# Mutating a minibinder against a Streptomyces helix-turn-helix regulator

The surface this binder covered ran across two helices, a pair of strands and a loop of tryptophan and prolines, mixing charged side chains with exposed rings. It belongs to a helix-turn-helix transcriptional regulator from Streptomyces. All structures and outcomes here were computed, not measured.

Target sequence: MIPPVQRVWVGCSRPTLGGALVTHQTVGHQRTPDRDGPLADCPDDALVPPGDEPRCPVDITLAALGGRWTPLVLREFLRRGQATYTELSAALPSLSDKVLSDRLAQLTRAGVIERHRIPGWPPRVRYELTGPGRALEPVLRGMWEWGTARRDTSA

Starting binder, 69 residues: SLRRFFSEEDLRIFRAPDISAADMERLVRKMGPEARRLYREFLREGAKRGNSEQETRRQLRDYLEDEYQ

The binder's fourth helix lay along the target's Thr84 to Thr86, Arg115, Arg117 and Val125. Its third helix met the target's Trp121 loop, and its Arg3 and Arg15 reached the target's Asp97. Each candidate was made from, and compared with, the best design so far, called the reference.

## 1. E45V+D66Y

E45V+D66Y was flagged as probably looser than the reference. The binder's Glu45 had rested against the target's Trp121, while its Asp66 hydrogen-bonded to the target's Thr86 and the backbone of Tyr85 and Thr86. Tyrosine would struggle to replace that compact carboxylate, but the variant could not be placed reliably and either mutation may have mattered.

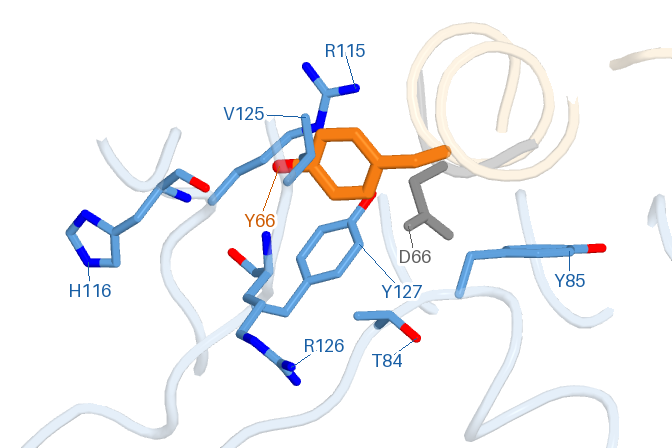
D66Y laid onto the earlier pose near Thr84, Tyr85 and Arg115, with the old side chain gray, the new one orange and target residues blue. Here and below, any dashes link polar atoms that lie close in one sampled model; the discussion ignores those that don't recur across predictions.

## 2. R49E+E67W

The R49E+E67W variant was predicted to be less able to bind. In the reference, Arg49 lay against the target's Trp121 and Glu67 formed a salt bridge with the target's Arg115. The mutations reversed one charge and swapped the other for a bulky ring, leaving no dependable model to separate their effects.

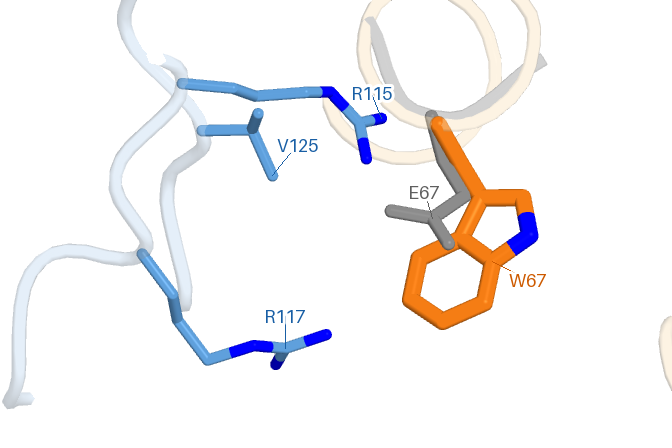
E67W laid onto the earlier pose beside the target's Arg115, Arg117 and Val125.

## 3. R3H+N51L

Relative to the reference, R3H+N51L was predicted to bind better, and it became the new reference. His3 traded arginine's salt bridge with the target's Asp97 for close packing. Leu51 settled against the target's Trp121, which asparagine had only grazed. Leucine suits an exposed indole ring, although either mutation could have supplied the gain.

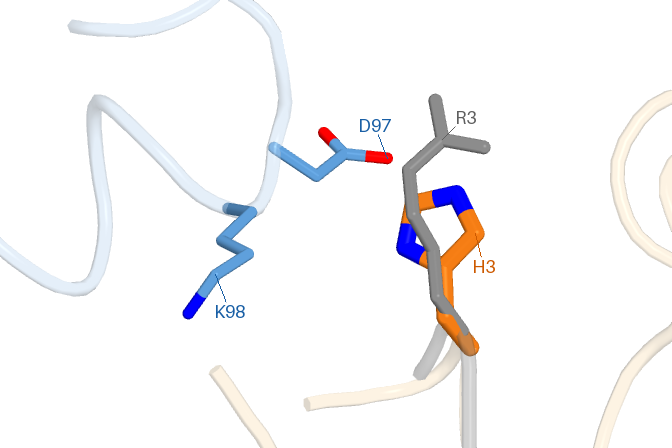
R3H beside the target's Asp97 and Lys98.

## 4. Q59L+E65I+E67R

Q59L+E65I+E67R came out roughly neutral for predicted binding and was not kept. Leu59 exchanged a hydrogen bond to the target's Arg124 for contact with its Trp121 and Pro122. Ile65 stayed on the target's Tyr85 and removed a negative charge near its Asp97. Arg67, however, gave up salt bridges to the target's Arg115 and Arg117 and put a positive charge beside the latter. Gains and losses may have cancelled.

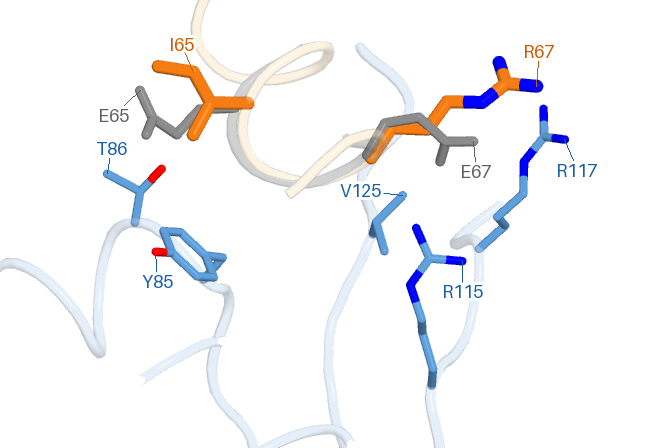
E67R and E65I among the target's Tyr85, Thr86, Arg115, Arg117 and Val125.

## 5. Q59F+Q69F

The prediction marked Q59F+Q69F as probably looser than the reference. Gln59 had hydrogen-bonded to the target's Arg124, and Gln69 had touched its Tyr85. Phenylalanine adds bulk and cannot hydrogen-bond through its side chain, but the binder's position was too uncertain to show which site objected.

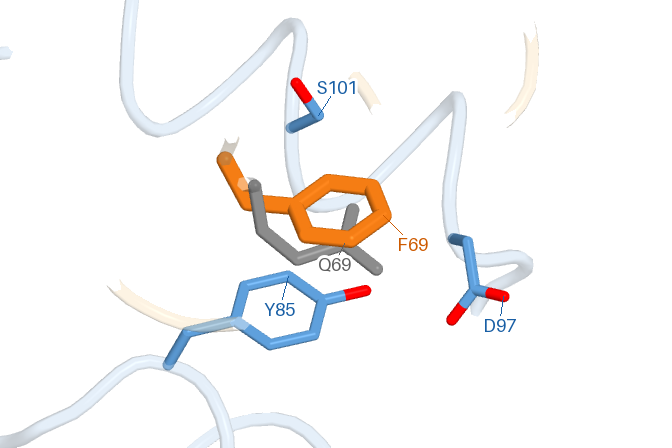
Q69F near the target's Tyr85, Asp97 and Ser101.

## 6. F42H+E65Q+E67Y

F42H+E65Q+E67Y was expected to leave the binder less able to hold the target, and it gave no trustworthy complex. Phe42 had covered the target's Trp121 and Pro123, a nonpolar patch that histidine may suit less well. Gln65 removed a charge near the target's Asp97, while Tyr67 put a large ring where glutamate had paired with the target's arginines.

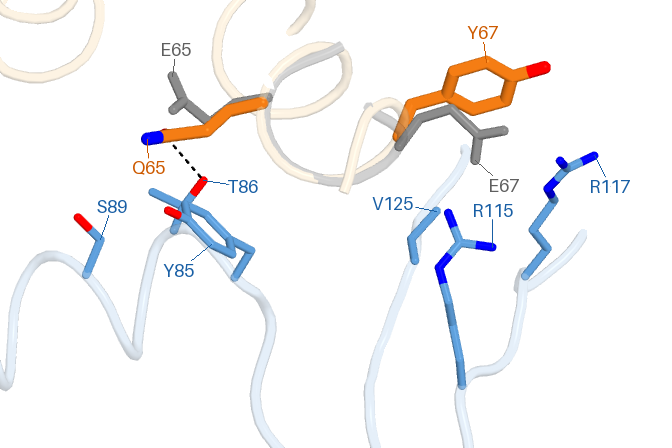
E67Y and E65Q near the target's Tyr85, Thr86, Arg115 and Arg117.

## 7. R49F+Q59P+Y63R

Against the reference, R49F+Q59P+Y63R was predicted to bind far worse, with no convincing placement. Arg49's contact with the target's Trp121 and Gln59's bond to its Arg124 were both at stake. Proline probably disturbed the binder's fourth helix, and Arg63 replaced a ring lying on the target's Pro123 and Val125 with a positive charge in an arginine-rich area.

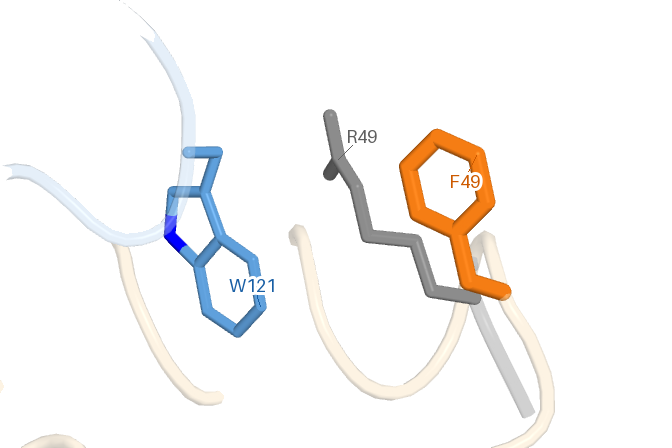
R49F laid onto the earlier pose beside the target's Trp121.

## 8. E67L

E67L was favorable for predicted binding and was carried forward. Leucine lost the salt bridges to the target's Arg115 and Arg117, but kept the backbone hydrogen bond to Arg115 and nestled against Arg117 and Val125. The binder's Tyr63 gained a hydrogen bond to Arg117 and contact with the target's Arg124, while its Leu51 slipped off Trp121.

This lone mutation showed that the salt bridges were dispensable in the model. Exposed charge pairs compete with water, and arginine's hydrocarbon stem can be a good partner for a modestly sized nonpolar group.

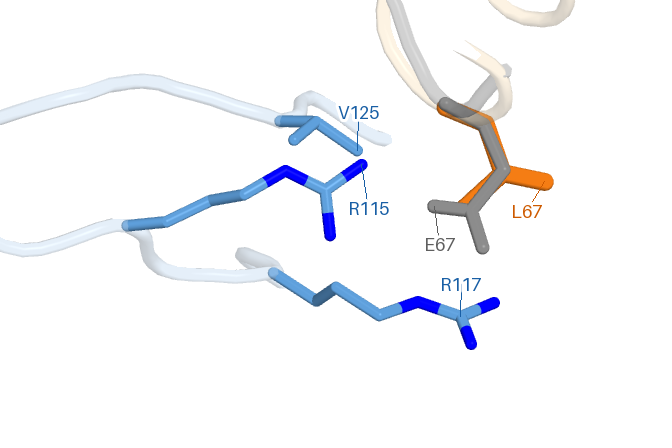
E67L against the target's Arg115, Arg117 and Val125.

## 9. D66W

D66W was flagged as probably far looser than the reference, and the model could no longer seat the binder reliably. Asp66 had touched the target's Thr84 and hydrogen-bonded to Thr86 and the backbone of Tyr85 and Thr86. Backbone NH groups at the start of a helix welcome a carboxylate. Tryptophan presumably removed that anchor and crowded the site.

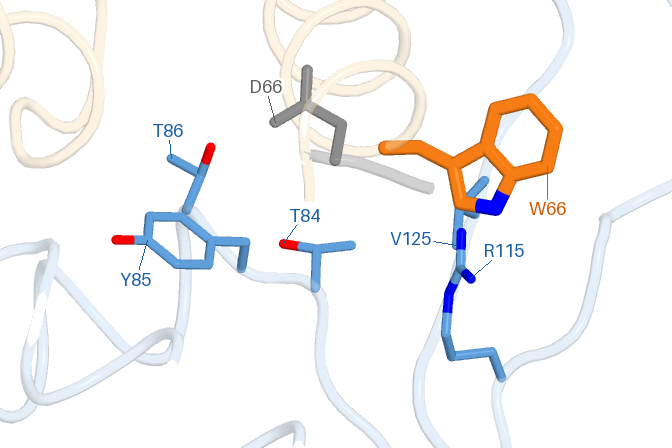
D66W near the target's Thr84, Tyr85, Thr86 and Arg115.

## 10. A16S+R49H+Q69H

The A16S+R49H+Q69H variant was predicted to be better able to bind and became the reference. His49 preserved the contact with the target's Trp121. His69 stayed against the target's Tyr85 and added a backbone hydrogen bond to its Tyr127, a plausible but unproven source of the gain. Binder position 16 made no lasting contact before or after.

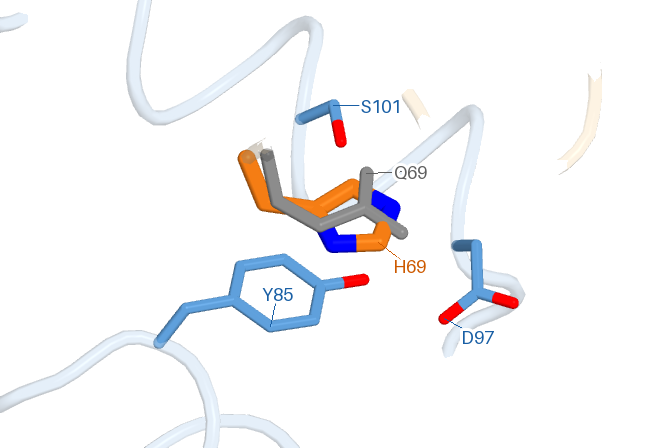
Q69H near the target's Tyr85, Asp97 and Ser101.

## 11. Y63W+H69A

Relative to the reference, Y63W+H69A was expected to bind far worse, and its placement was unreliable. Tyr63 had hydrogen-bonded to the target's Arg117 while lying across Pro123, Arg124 and Val125. Tryptophan is larger and lacks that hydroxyl. Ala69 also removed the ring beside the target's Tyr85, so both may have contributed.

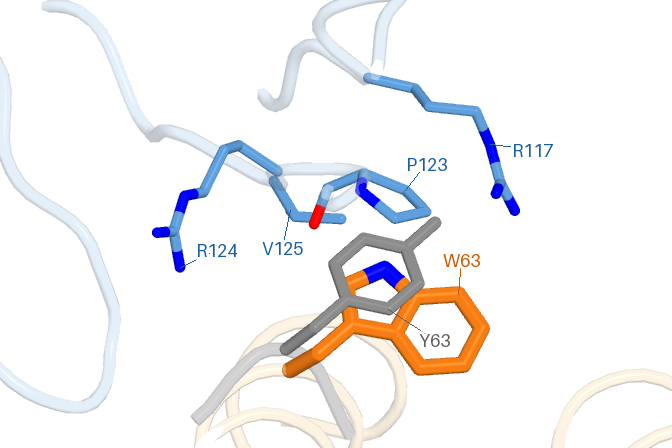
Y63W near the target's Arg117, Pro123, Arg124 and Val125.

## 12. F42L+E65S

F42L+E65S was strongly unfavorable for predicted binding. Phe42 had met the target's Trp121 and Pro123, and Glu65 its Tyr85. Both replacements were smaller and may have left those rings poorly covered, though no credible complex emerged to confirm it.

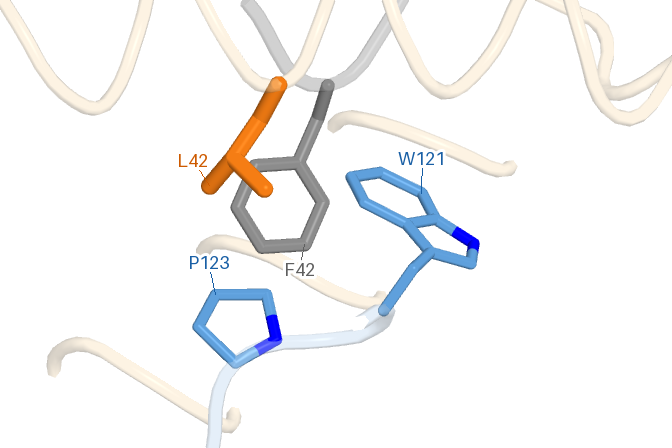
F42L beside the target's Trp121 and Pro123.

## 13. R36Q+Y68N

R36Q+Y68N was flagged as probably tighter and took over as the reference. Tyr68 had only brushed the target's Arg115, and neither Asn68 nor either residue at binder position 36 made steady contact. The contacts did not explain this gain.

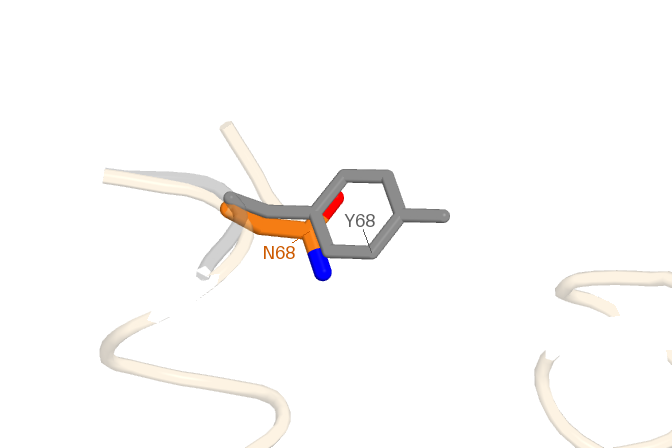
Y68N, with no target residue close enough to draw.

## 14. L11M+E34D+Q59L+E65M

L11M+E34D+Q59L+E65M was expected to leave the binder better able to bind, and all four mutations were kept. Leu59 pressed against the target's Trp121 and Pro122, which glutamine now scarcely reached. Met65 retained the contact with the target's Tyr85 without a negative charge near its Asp97. Met11 skimmed Asp97, Asp34 stayed clear, and the binder's Arg15 gained a hydrogen bond to the target's Ser89.

Similar changes at 59 and 65 had been neutral alongside E67R, which hints that Arg67 had offset a benefit.

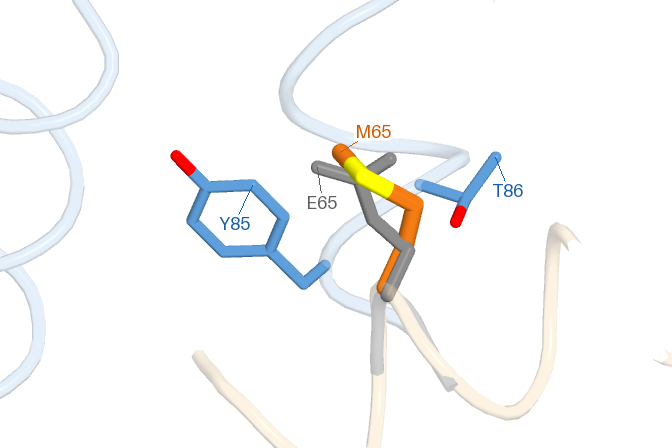
E65M beside the target's Tyr85 and Thr86.

## 15. I13V+L38I+T56I

Compared with the reference, I13V+L38I+T56I was predicted to bind about the same and was set aside. None of these positions held a steady target contact. The binder's Leu59, Tyr63 and Leu67 lost interactions with the target's Pro122, Arg117 and Val125, respectively, at no evident cost.

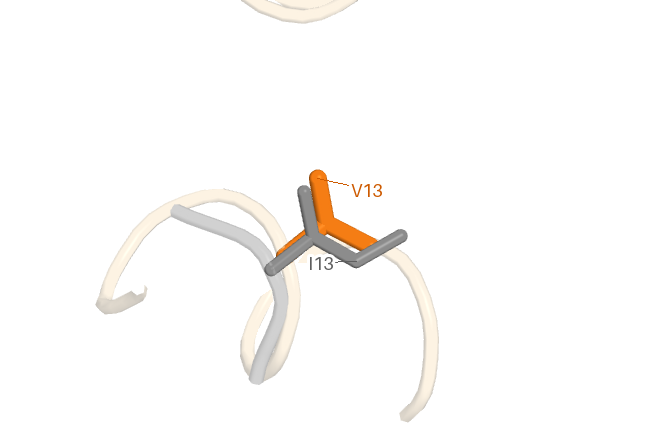
I13V, with no target residue near enough to show.

## 16. E45D+L51I+L59Y

E45D+L51I+L59Y was highly unfavorable for predicted binding. Asp45 still touched the target's Trp121, but Ile51 made only glancing contact where leucine had sat firmly. Tyr59 kept the target's Pro122 and lost Trp121. Thinner coverage of that tryptophan was a likely cause.

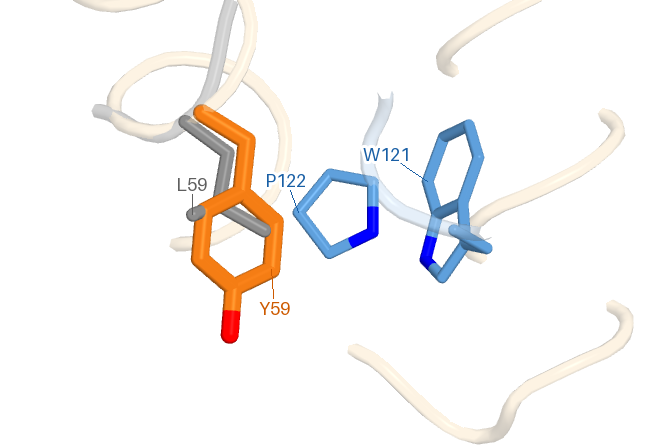
L59Y beside the target's Trp121 and Pro122.

## 17. L38I

L38I was flagged as probably indistinguishable from the reference, which stayed in place. Neither side chain engaged the target. The binder's Leu59 and Tyr63 lost contact with the target's Pro122 and Arg124, respectively, apparently too small a shift to matter.

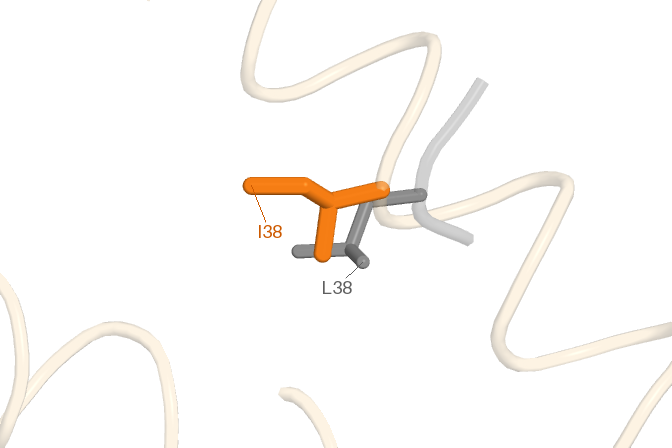
L38I, with no target residue within drawing range.

## 18. R15Q+E45R+D62S+D66P

The R15Q+E45R+D62S+D66P variant was predicted to be far less able to bind and found no dependable position. Gln15 removed the charge that had paired with the target's Asp97, Arg45 reversed a charge beside its Trp121, and Ser62 altered a marginal contact with its Thr86. Pro66 removed the carboxylate anchor and could have bent the helix, making it a strong suspect.

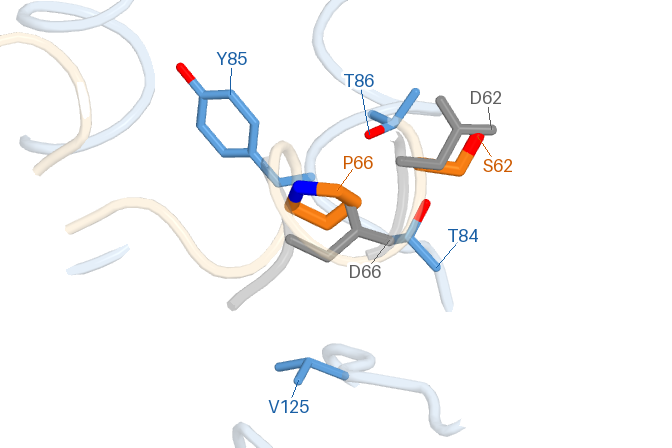
D66P and D62S laid onto the earlier pose near the target's Thr84, Tyr85 and Thr86.

## 19. E45Q+H49P+M65F+H69Q

Relative to the reference, E45Q+H49P+M65F+H69Q was predicted to bind far worse. Glu45 and His49 had touched the target's Trp121, and Met65 and His69 its Tyr85, so both aromatic patches changed together. Pro49 may also have distorted the binder's third helix, but the complex was too uncertain to assign blame.

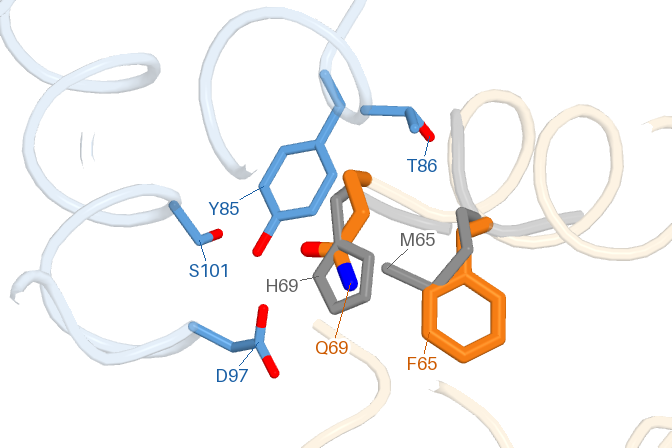
H69Q and M65F near the target's Tyr85, Thr86, Asp97 and Ser101.

## The best design and what the target favored

Candidate 14 was the overall best, with a confidently modelled interface and far better predicted binding than the start. It carried R3H+L11M+A16S+E34D+R36Q+R49H+N51L+Q59L+E65M+E67L+Y68N+Q69H.

Final binder: SLHRFFSEEDMRIFRSPDISAADMERLVRKMGPDAQRLYREFLREGAKHGLSEQETRRLLRDYLMDLNH

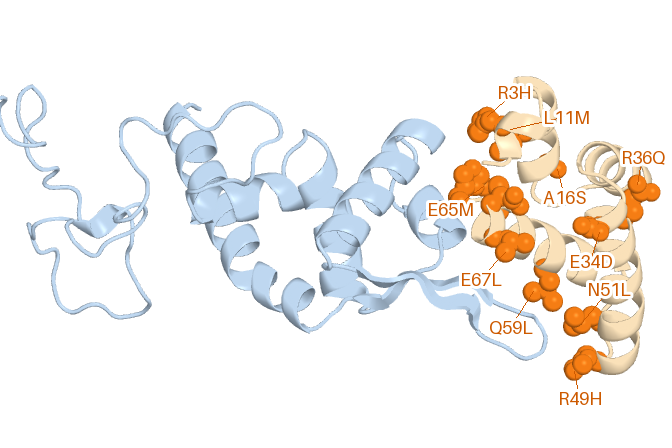
The final complex, with the target pale blue, the binder pale orange and side chains that differ from the start as orange spheres.

The predictions favored an interface centered on the binder's fourth helix. Single mutations gave the clearest evidence: keep the small carboxylate of Asp66 at the target's Tyr85 and Thr86, and prefer leucine to glutamate at 67, beside the target's Arg115 and Val125.

Combined mutations suggested the rest. The target's Trp121 to Pro123 loop was best served by the binder's Phe42, Glu45, His49, Leu51 and Leu59, with Tyr63 linking it to the target's Arg117. The target's Tyr85 suited an uncharged, flexible Met65 and the small polar ring of His69, while its Asp97 took hydrogen-bonding or positive partners in His3 and Arg15.

The predictions argued against large aromatics at binder positions 59, 66 and 67, prolines in the contacting helices, and replacing Phe42 or Tyr63. Above all, they favored keeping the Asp66 anchor and covering the target's exposed rings with side chains of the right size.